A protein surface lined with arginine and lysine poses two problems at once: its charges need partners, and its long side chains need something to lie against. The target here, a ProQ/FINO family protein from Klebsiella, presents such a surface, mostly on helices, to a nanobody.

Target sequence: WPDFDKGKFRPMKVGIKEQVKAYIDAHPDCGMTFGQWVQAVRVVTGRIEYQRCVKEGEPRYGIHGEPAGVVSAREAEYARLRVARIKARLDAFRDAREKKQHDA

Starting nanobody: EVQLVESGGGLVQPGGSLRLSCAASGRILYIYASGWYRQAPGKGRELVAGIISIGGRTGYADSVKGRFTISRDNAKNTLYLQMNSLRPEDTAVYYCAFEIEDDDDYPFYTEEYWGQGTLVTVSS

A model of the two together, with the target as the first chain:
């Protein structure tokens, strides 16, 4: 699942939920349920690094790496707003978020 | 449509306690983050406390650490702020905010929803 690779984030296509559901239905032995995929993507899209790649004109990608549309100006604006919210939380949460150095 | 309703504000003496509540209703697929903000007269809005749903992490502004506790009842989609040892400088309008995934064609798009605010006054 390339979209889950750290450091290689890219904008996901519109309709990716339907694409993944169809793939999982066709490959029941793939080792992932649709619910598991949804939760994993929420982790990915909640990362500031993902939102920072969502810029106007950038290609969106399906699960096989195929280009599938582009990021619109409005979508890029929403991504910038989400970056600002995430950053504000990280700045306020200068808590004991223990760094797992080998995970970085 | 998501609506947030705050309650629990009021007038309290220094050293007193208040508990703020914020109930969310409407179409809620997933709550990514939630938090309490405050705005004192003549000042900007600041983050007081927040919860990030993934990992369950909480964070607090330095000025409230050890005195305020944020929590959320996921079954009721209700956010709380327990405020203890209140000081006059805590006087502000308190707002709740939720970042929520709604039903959208775009991959995991979210919107931010705000309450209308509840006034907390800490005075002798």
């Amino acid at each position: 699942w390339p979209d889950f690779d750290k450091g290689k984030f890219r904008p996901m296509k519109v309709g990716i939920k339907e694409q993944v559901k169809a793939y999982i239905d066709a490959h029941p032995d793939c080792g992932m349920t649709f619910g598991q995929w949804v939760q994993a993507v929420r982790v990915v899209t909640g990362r500031i690094e993902y939102q920072r790649c969502v810029k106007e004109g950038e290609p969106r990608y399906g699960i096989h790496g195929e280009p599938a549309g582009v990021v619109s100006a409005r979508e890029a604006e929403y991504a910038r707003l989400r970056v600002a919210r995430i950053k504000a939380r990280l700045d306020a949460f200068r808590d004991a978020r223990e760094k797992k150095q080998h995970d970085a | 449509e998501v609506q947030l309703v705050e309650s629990g504000g009021g007038l309290v003496q220094p050293g007193g306690s208040l508990r703020l509540s914020c109930a969310a209703s409407g179409r809620i697929l997933y709550i990514y983050a939630s938090g309490w903000y405050r705005q004192a007269p003549g000042k900007g809005r600041e983050l007081v406390a927040g919860i990030i749903s993934i990992g369950g992490r909480t964070g607090y502004a330095d000025s409230v650490k050890g005195r305020f506790t944020i929590s959320r009842d996921n079954a009721k989609n209700t956010l709380y702020l327990q405020m203890n040892s209140l000081r006059p400088e805590d006087t502000a309008v308190y707002y709740c905010a939720f970042e929520i995934e709604d039903d959208d064609d775009y991959p995991f798009y979210t919107e931010e929803y705000w309450g209308q605010g509840t006034l907390v006054t800490v005075s002798s």

Structures and outcomes alike are computed by a prediction model, not measured, and real binding may differ. Numbering is sequential along each chain, not by an antibody scheme. Replacements are always in the nanobody, and each variant is compared with the parent sequence, the best design so far.

## Variant 1: positions 57 and 107

Arg57 to Trp changes a CDR2 residue lying against the like-charged target Arg97; Pro107 to Asp changes a CDR3 residue resting on target Met12, Lys13 and Val14. The pair boosts predicted affinity, and both are carried forward. Trp57 keeps the contact without the repulsion, while Asp107 hydrogen-bonds to the backbone of target Ile16 and Lys17. Either could explain the gain.

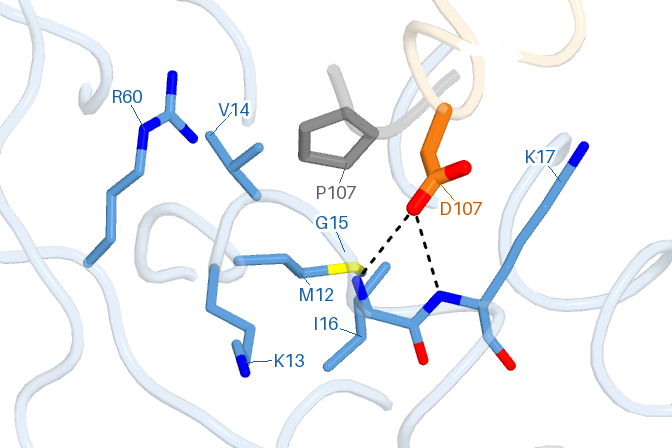
Pro107 to Asp near target Met12 through Lys17, with the old side chain gray, the new one orange and target residues blue. These views use one predicted model apiece and draw its polar contacts as dashes; some don't hold up in repeat predictions, and the text doesn't count them.

## Variant 2: positions 32 and 112

Tyr32 to Gly removes a CDR1 ring that grazes target Arg42, Gly46 and Arg82; Glu112 to Asp shortens a CDR3 acid lying on target Arg85. The predicted effect on binding is strongly unfavorable. No reliable pose emerges, so the cause is uncertain, though glycine may loosen CDR1.

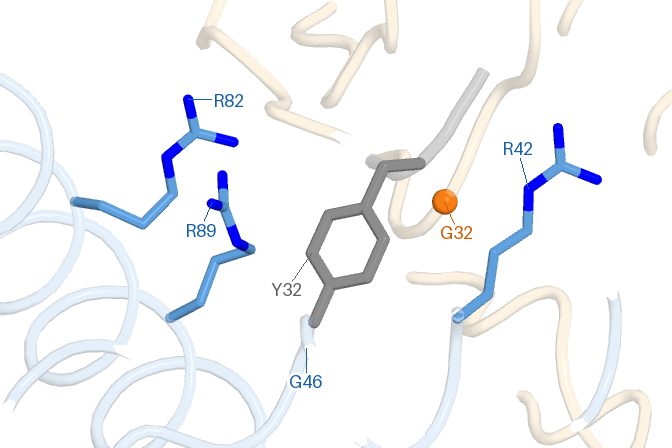
Tyr32 to Gly near target Arg42, Gly46 and Arg82.

## Variant 3: positions 30 and 110

Tyr30 to Thr alters a CDR1 contact with target Arg42, and Thr110 to Asp alters a CDR3 residue hydrogen-bonded to target Tyr78. The variant falls far below the parent sequence in prediction. The model cannot place it convincingly, leaving the lost ring and the added charge both suspect.

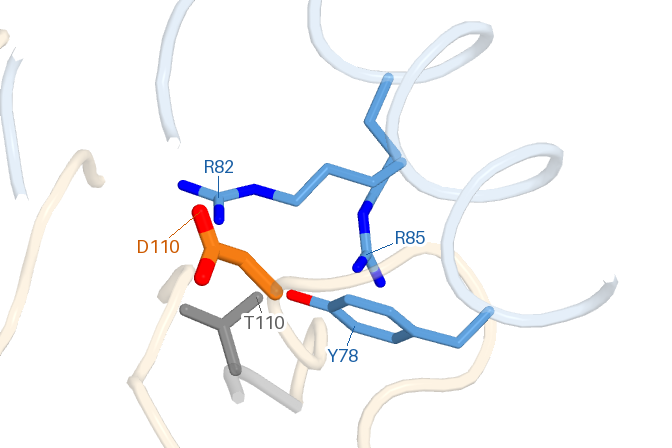
Thr110 to Asp, laid onto the parent's pose, near target Tyr78, Arg82 and Arg85.

## Variant 4: positions 51 and 110

Ile51 to Tyr changes a CDR2 residue with no lasting target contact; Thr110 to Tyr changes the partner of target Tyr78. This sequence is expected to bind about as tightly as the parent, which is retained. Tyr110 keeps the backbone hydrogen bond and exchanges the side-chain one for packing on target Arg82, perhaps an even trade. Tyr51 still makes no steady contact.

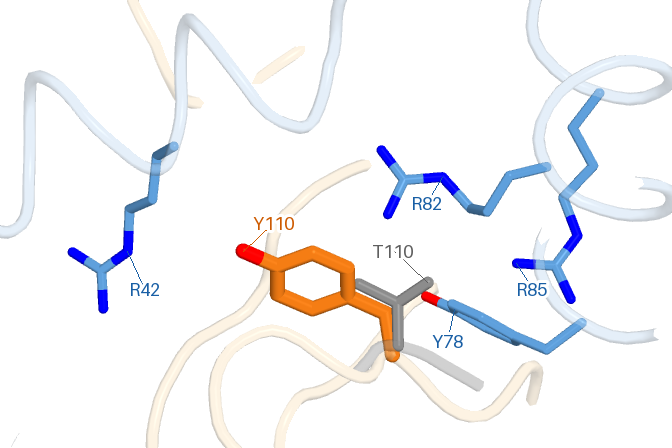
Tyr110 replacing Thr beside target Tyr78, Arg82 and Arg85.

## Variant 5: positions 32 and 101

Tyr32 to Arg replaces the ring skirting target Arg42, and Glu101 to Asp shortens a CDR3 acid salt-bridged to that arginine. Together they compromise predicted affinity. Arg32 hydrogen-bonds to target Thr45 and the Arg42 backbone, and Asp101 keeps the bridge, but nanobody Asp107 loses its bonds to the target backbone. That loss, or added positive charge among arginines, may outweigh the new bonds.

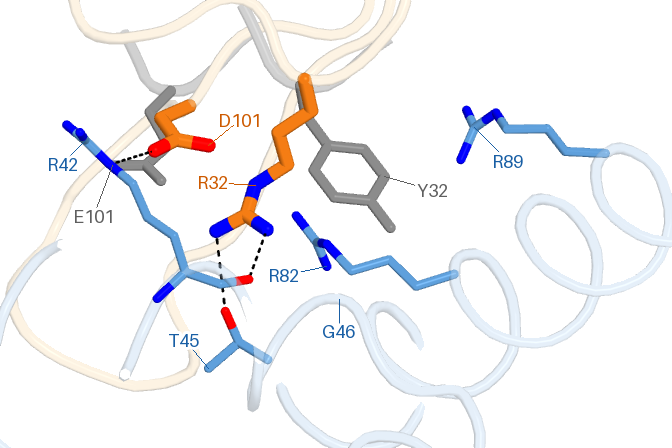
Tyr32 to Arg and Glu101 to Asp near target Arg42, Thr45 and Arg82.

## Variant 6: positions 30 and 32

Tyr30 to Ile and Tyr32 to Ile remove two CDR1 rings, one resting on target Arg42 and the other brushing it. The computed effect on binding is markedly unfavorable. Ile30 still reaches Arg42, but Ile32 only skims target Arg82, and the nanobody shifts, breaking its Asp104 salt bridge to target Lys17. Flat rings may suit these arginines better than branched chains.

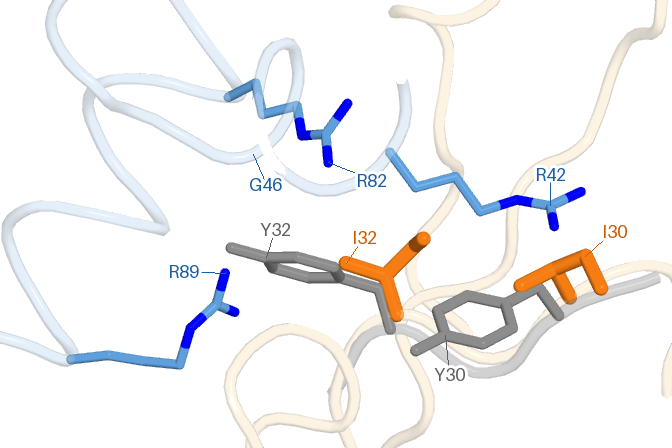
Tyr30 to Ile and Tyr32 to Ile near target Arg42 and Arg82.

## Variant 7: positions 32 and 57

Tyr32 to Ile returns beside target Arg42, now with Trp57 to Glu, where the tryptophan lies on target Arg97. The variant is predicted to underperform the parent sequence. Glu57 settles on target Phe93 without bridging to Arg97. The pose moves and the bridge to target Lys17 breaks again, implicating the shared Ile32.

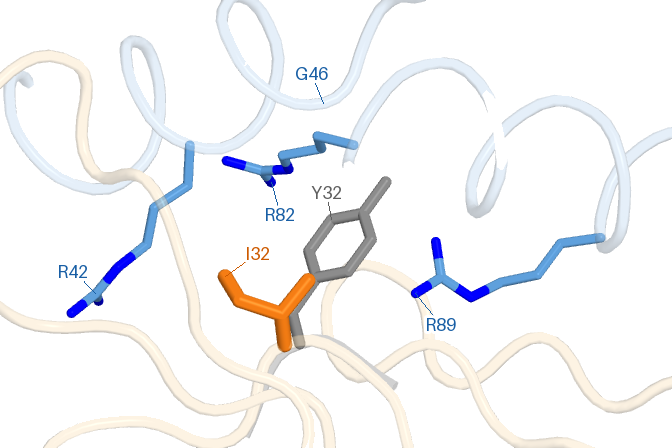
Tyr32 to Ile near target Arg42, Gly46 and Arg82.

## Variant 8: positions 109 and 112

Tyr109 to Glu changes a CDR3 residue resting on target Tyr78; Glu112 to Asp shortens the acid on target Arg85. The sequence is modelled to bind more tightly and becomes the parent. In a shifted pose, Glu109 keeps the Tyr78 contact and adds a salt bridge to target Arg74, while Asp112 bridges to Arg85. Charge pairing plausibly drives the gain. Since Asp112 is accommodated here, Gly32 looks the likelier liability in variant 2.

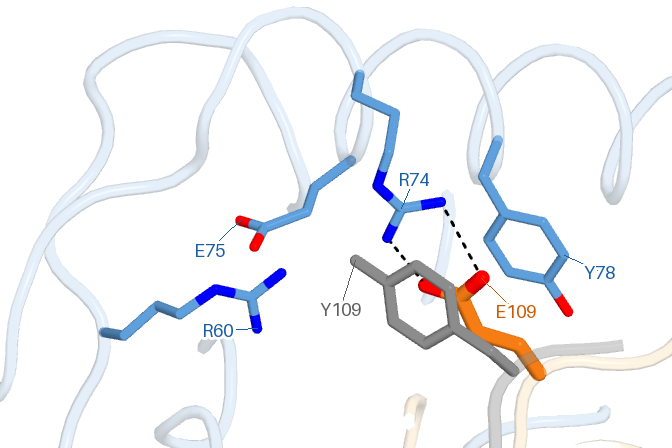
Tyr109 to Glu beside target Arg74, Glu75 and Tyr78.

## Variant 9: positions 106 and 107

Tyr106 to Asp removes a CDR3 ring from target Arg74; Asp107 to Pro restores the original residue where the acid touches target Lys17, near Glu18. The pair severely compromises predicted affinity. Asp106 bridges to Arg74 but also approaches target Glu75, and Pro107 returns to target Met12, Lys13 and Val14 as the pose shifts. Repulsion and lost ring packing may outweigh the bridge.

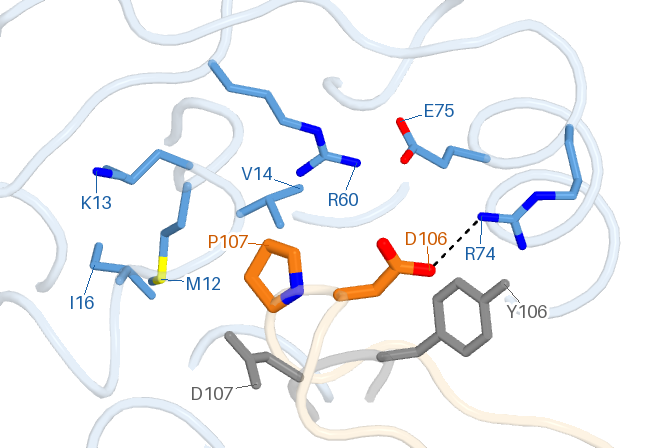
Tyr106 to Asp and Asp107 to Pro near target Val14, Arg74 and Glu75.

## Variant 10: positions 32 and 112

Tyr32 to Ala trims a ring now resting on target Arg42, and Asp112 to Glu lengthens the acid bridged to target Arg85. The expected effect on binding is very unfavorable. Ala32 has no steady partner and the pose moves. Glu112 loses the bridge, and nanobody Thr110 its hydrogen bonds to Arg85, so both sites may contribute.

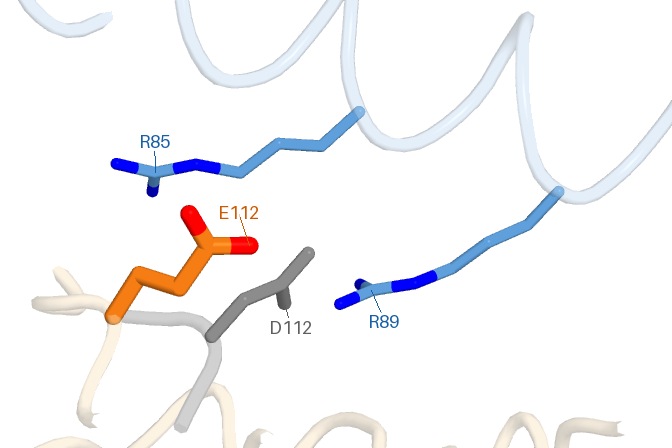
Asp112 to Glu near target Arg85 and Arg89.

## Variant 11: positions 29 and 105

Leu29 to Tyr changes a CDR1 residue at the edge of target Arg42; Asp105 to Tyr changes a CDR3 residue without a steady partner. The variant outperforms the parent sequence in prediction, and both replacements are kept. Tyr29 remains peripheral, whereas Tyr105 settles on target Val14. This hydrophobic contact is the likelier, though unisolated, source of the gain.

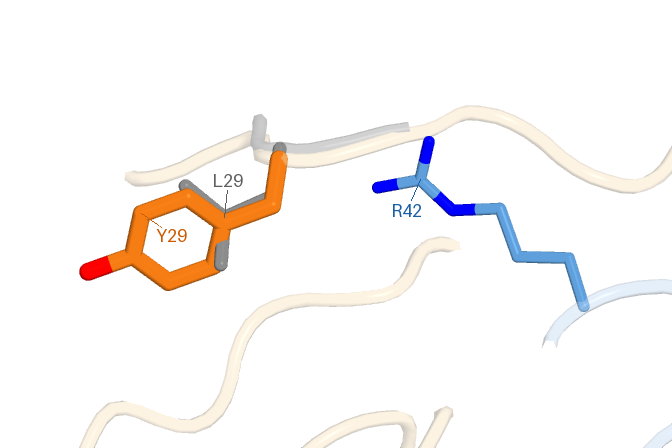
Leu29 to Tyr near target Arg42.

## Variant 12: positions 29 and 54

Tyr29 to Thr shrinks the residue grazing target Arg42, and Ile54 to Val shortens a CDR2 contact with target Arg42 and Val43. This sequence is predicted to bind much more loosely. Thr29 loses touch, while Val54 keeps both partners. The pose shifts and nanobody Tyr105 and Tyr106 lose packing, which the local contacts do not readily explain.

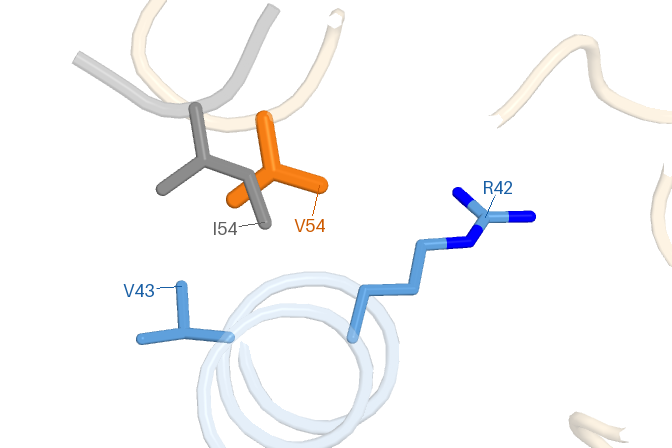
Ile54 to Val beside target Arg42 and Val43.

## Variant 13: positions 99 and 107

Glu99 to Trp replaces a CDR3 acid bridged to target Arg82 and Arg89; Asp107 to Glu lengthens the acid bonded to the backbone of target Lys17. The replacements sharply reduce predicted affinity. No dependable pose results, but tryptophan cannot form those salt bridges, and the longer acid may overshoot.

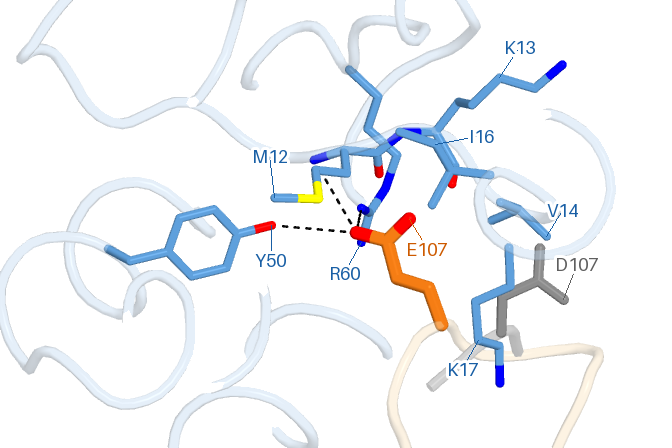
Asp107 to Glu near target Val14, Ile16 and Lys17.

## Variant 14: positions 105 and 109

Tyr105 to Asp and Glu109 to Tyr restore starting residues, replacing a ring on target Val14 and an acid bridged to target Arg74. The modelled effect on binding is heavily unfavorable. Asp105 finds no steady partner, and Tyr109 keeps only target Tyr78. The result supports the earlier readings of these contacts without separating them.

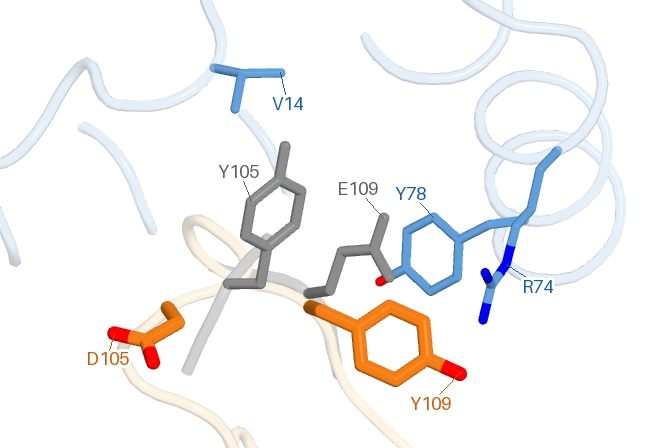
Tyr105 to Asp and Glu109 to Tyr near target Val14, Arg74 and Tyr78.

## Variant 15: positions 99 and 101

Glu99 to Asp shortens the partner of target Arg82 and Arg89, and Glu101 to Asp shortens that of target Arg42. The variant is predicted to trail the parent sequence by a wide margin, and its placement is unresolved. Charge is unchanged, so reach may matter, perhaps chiefly at 99, since Asp101 keeps its bridge in variant 5.

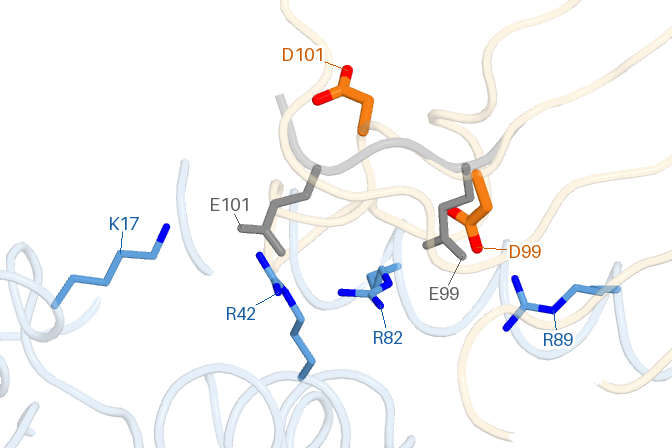
Glu99 to Asp and Glu101 to Asp, laid onto the parent's pose, near target Arg42, Arg82 and Arg89.

## Variant 16: positions 59 and 105

Gly59 to Gln adds a CDR2 side chain at the edge of target Phe93; Tyr105 to Asp removes the ring on target Val14. The sequence is expected to bind far more loosely. With no trustworthy pose, crowding at 59 and lost packing at 105 cannot be distinguished.

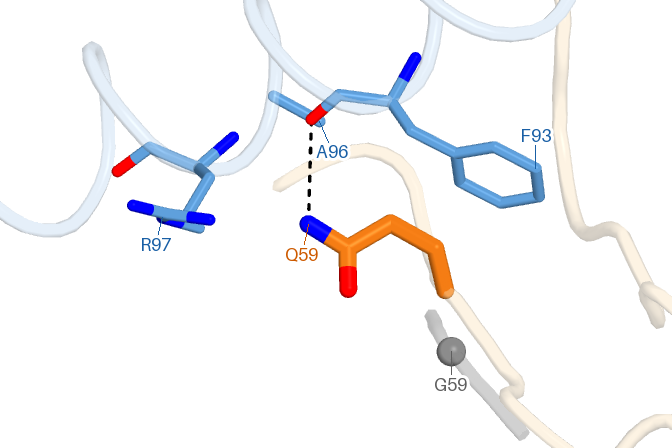
Gly59 to Gln near target Phe93, Ala96 and Arg97.

## Variant 17: positions 59 and 110

Gly59 to Lys changes the same site by target Phe93; Thr110 to Val changes a residue hydrogen-bonded to target Tyr78 and Arg85. The pair lowers predicted affinity. Lys59 lies on Phe93 but meets the like charge of target Arg97. Val110 touches target Arg82 yet keeps only the backbone bond to Tyr78. Repulsion and lost bonds may both count.

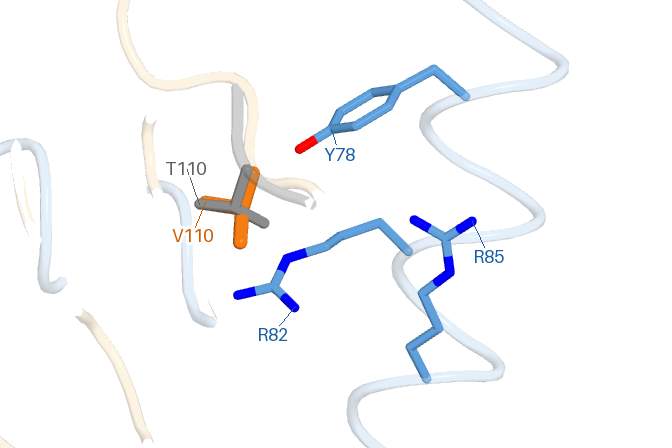
Thr110 to Val beside target Tyr78, Arg82 and Arg85.

## What the target wants

The best design is variant 11, predicted to be far better than the start, with a confidently modelled interface. It carries Tyr29, Trp57, Tyr105, Asp107, Glu109 and Asp112.

Final nanobody: EVQLVESGGGLVQPGGSLRLSCAASGRIYYIYASGWYRQAPGKGRELVAGIISIGGWTGYADSVKGRFTISRDNAKNTLYLQMNSLRPEDTAVYYCAFEIEDDDYYDFETEDYWGQGTLVTVSS

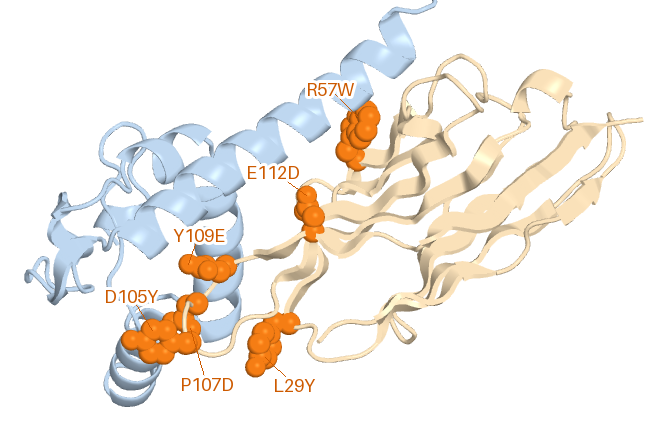
The final complex, with the target pale blue, the nanobody pale orange and side chains that differ from the start as orange spheres.

Because replacements come in pairs, individual preferences are inferences. The predictions favor well-placed CDR3 acids: Glu99 for target Arg82 and Arg89, Glu101 for Arg42, Glu109 for Arg74, Asp107 for the Lys17 backbone and Asp112 beside Arg85.

They also favor rings and hydrophobic packing: Tyr30, Tyr32 and Ile54 on target Arg42, Trp57 on Phe93, and Tyr105 and Tyr106 on Val14. Nanobody Phe108, never varied, lies against target Lys17, Trp37, Val38, Val41 and Arg42. Position 110 appears more permissive, accepting tyrosine as well as threonine beside target Tyr78.

The predictions argue against removing the CDR1 rings, shortening Glu99 and Glu101 together, or placing positive charge near target Arg97. Nor do they favor acid indiscriminately on this basic surface: aromatic residues appear preferable beside target Val14 and Glu75.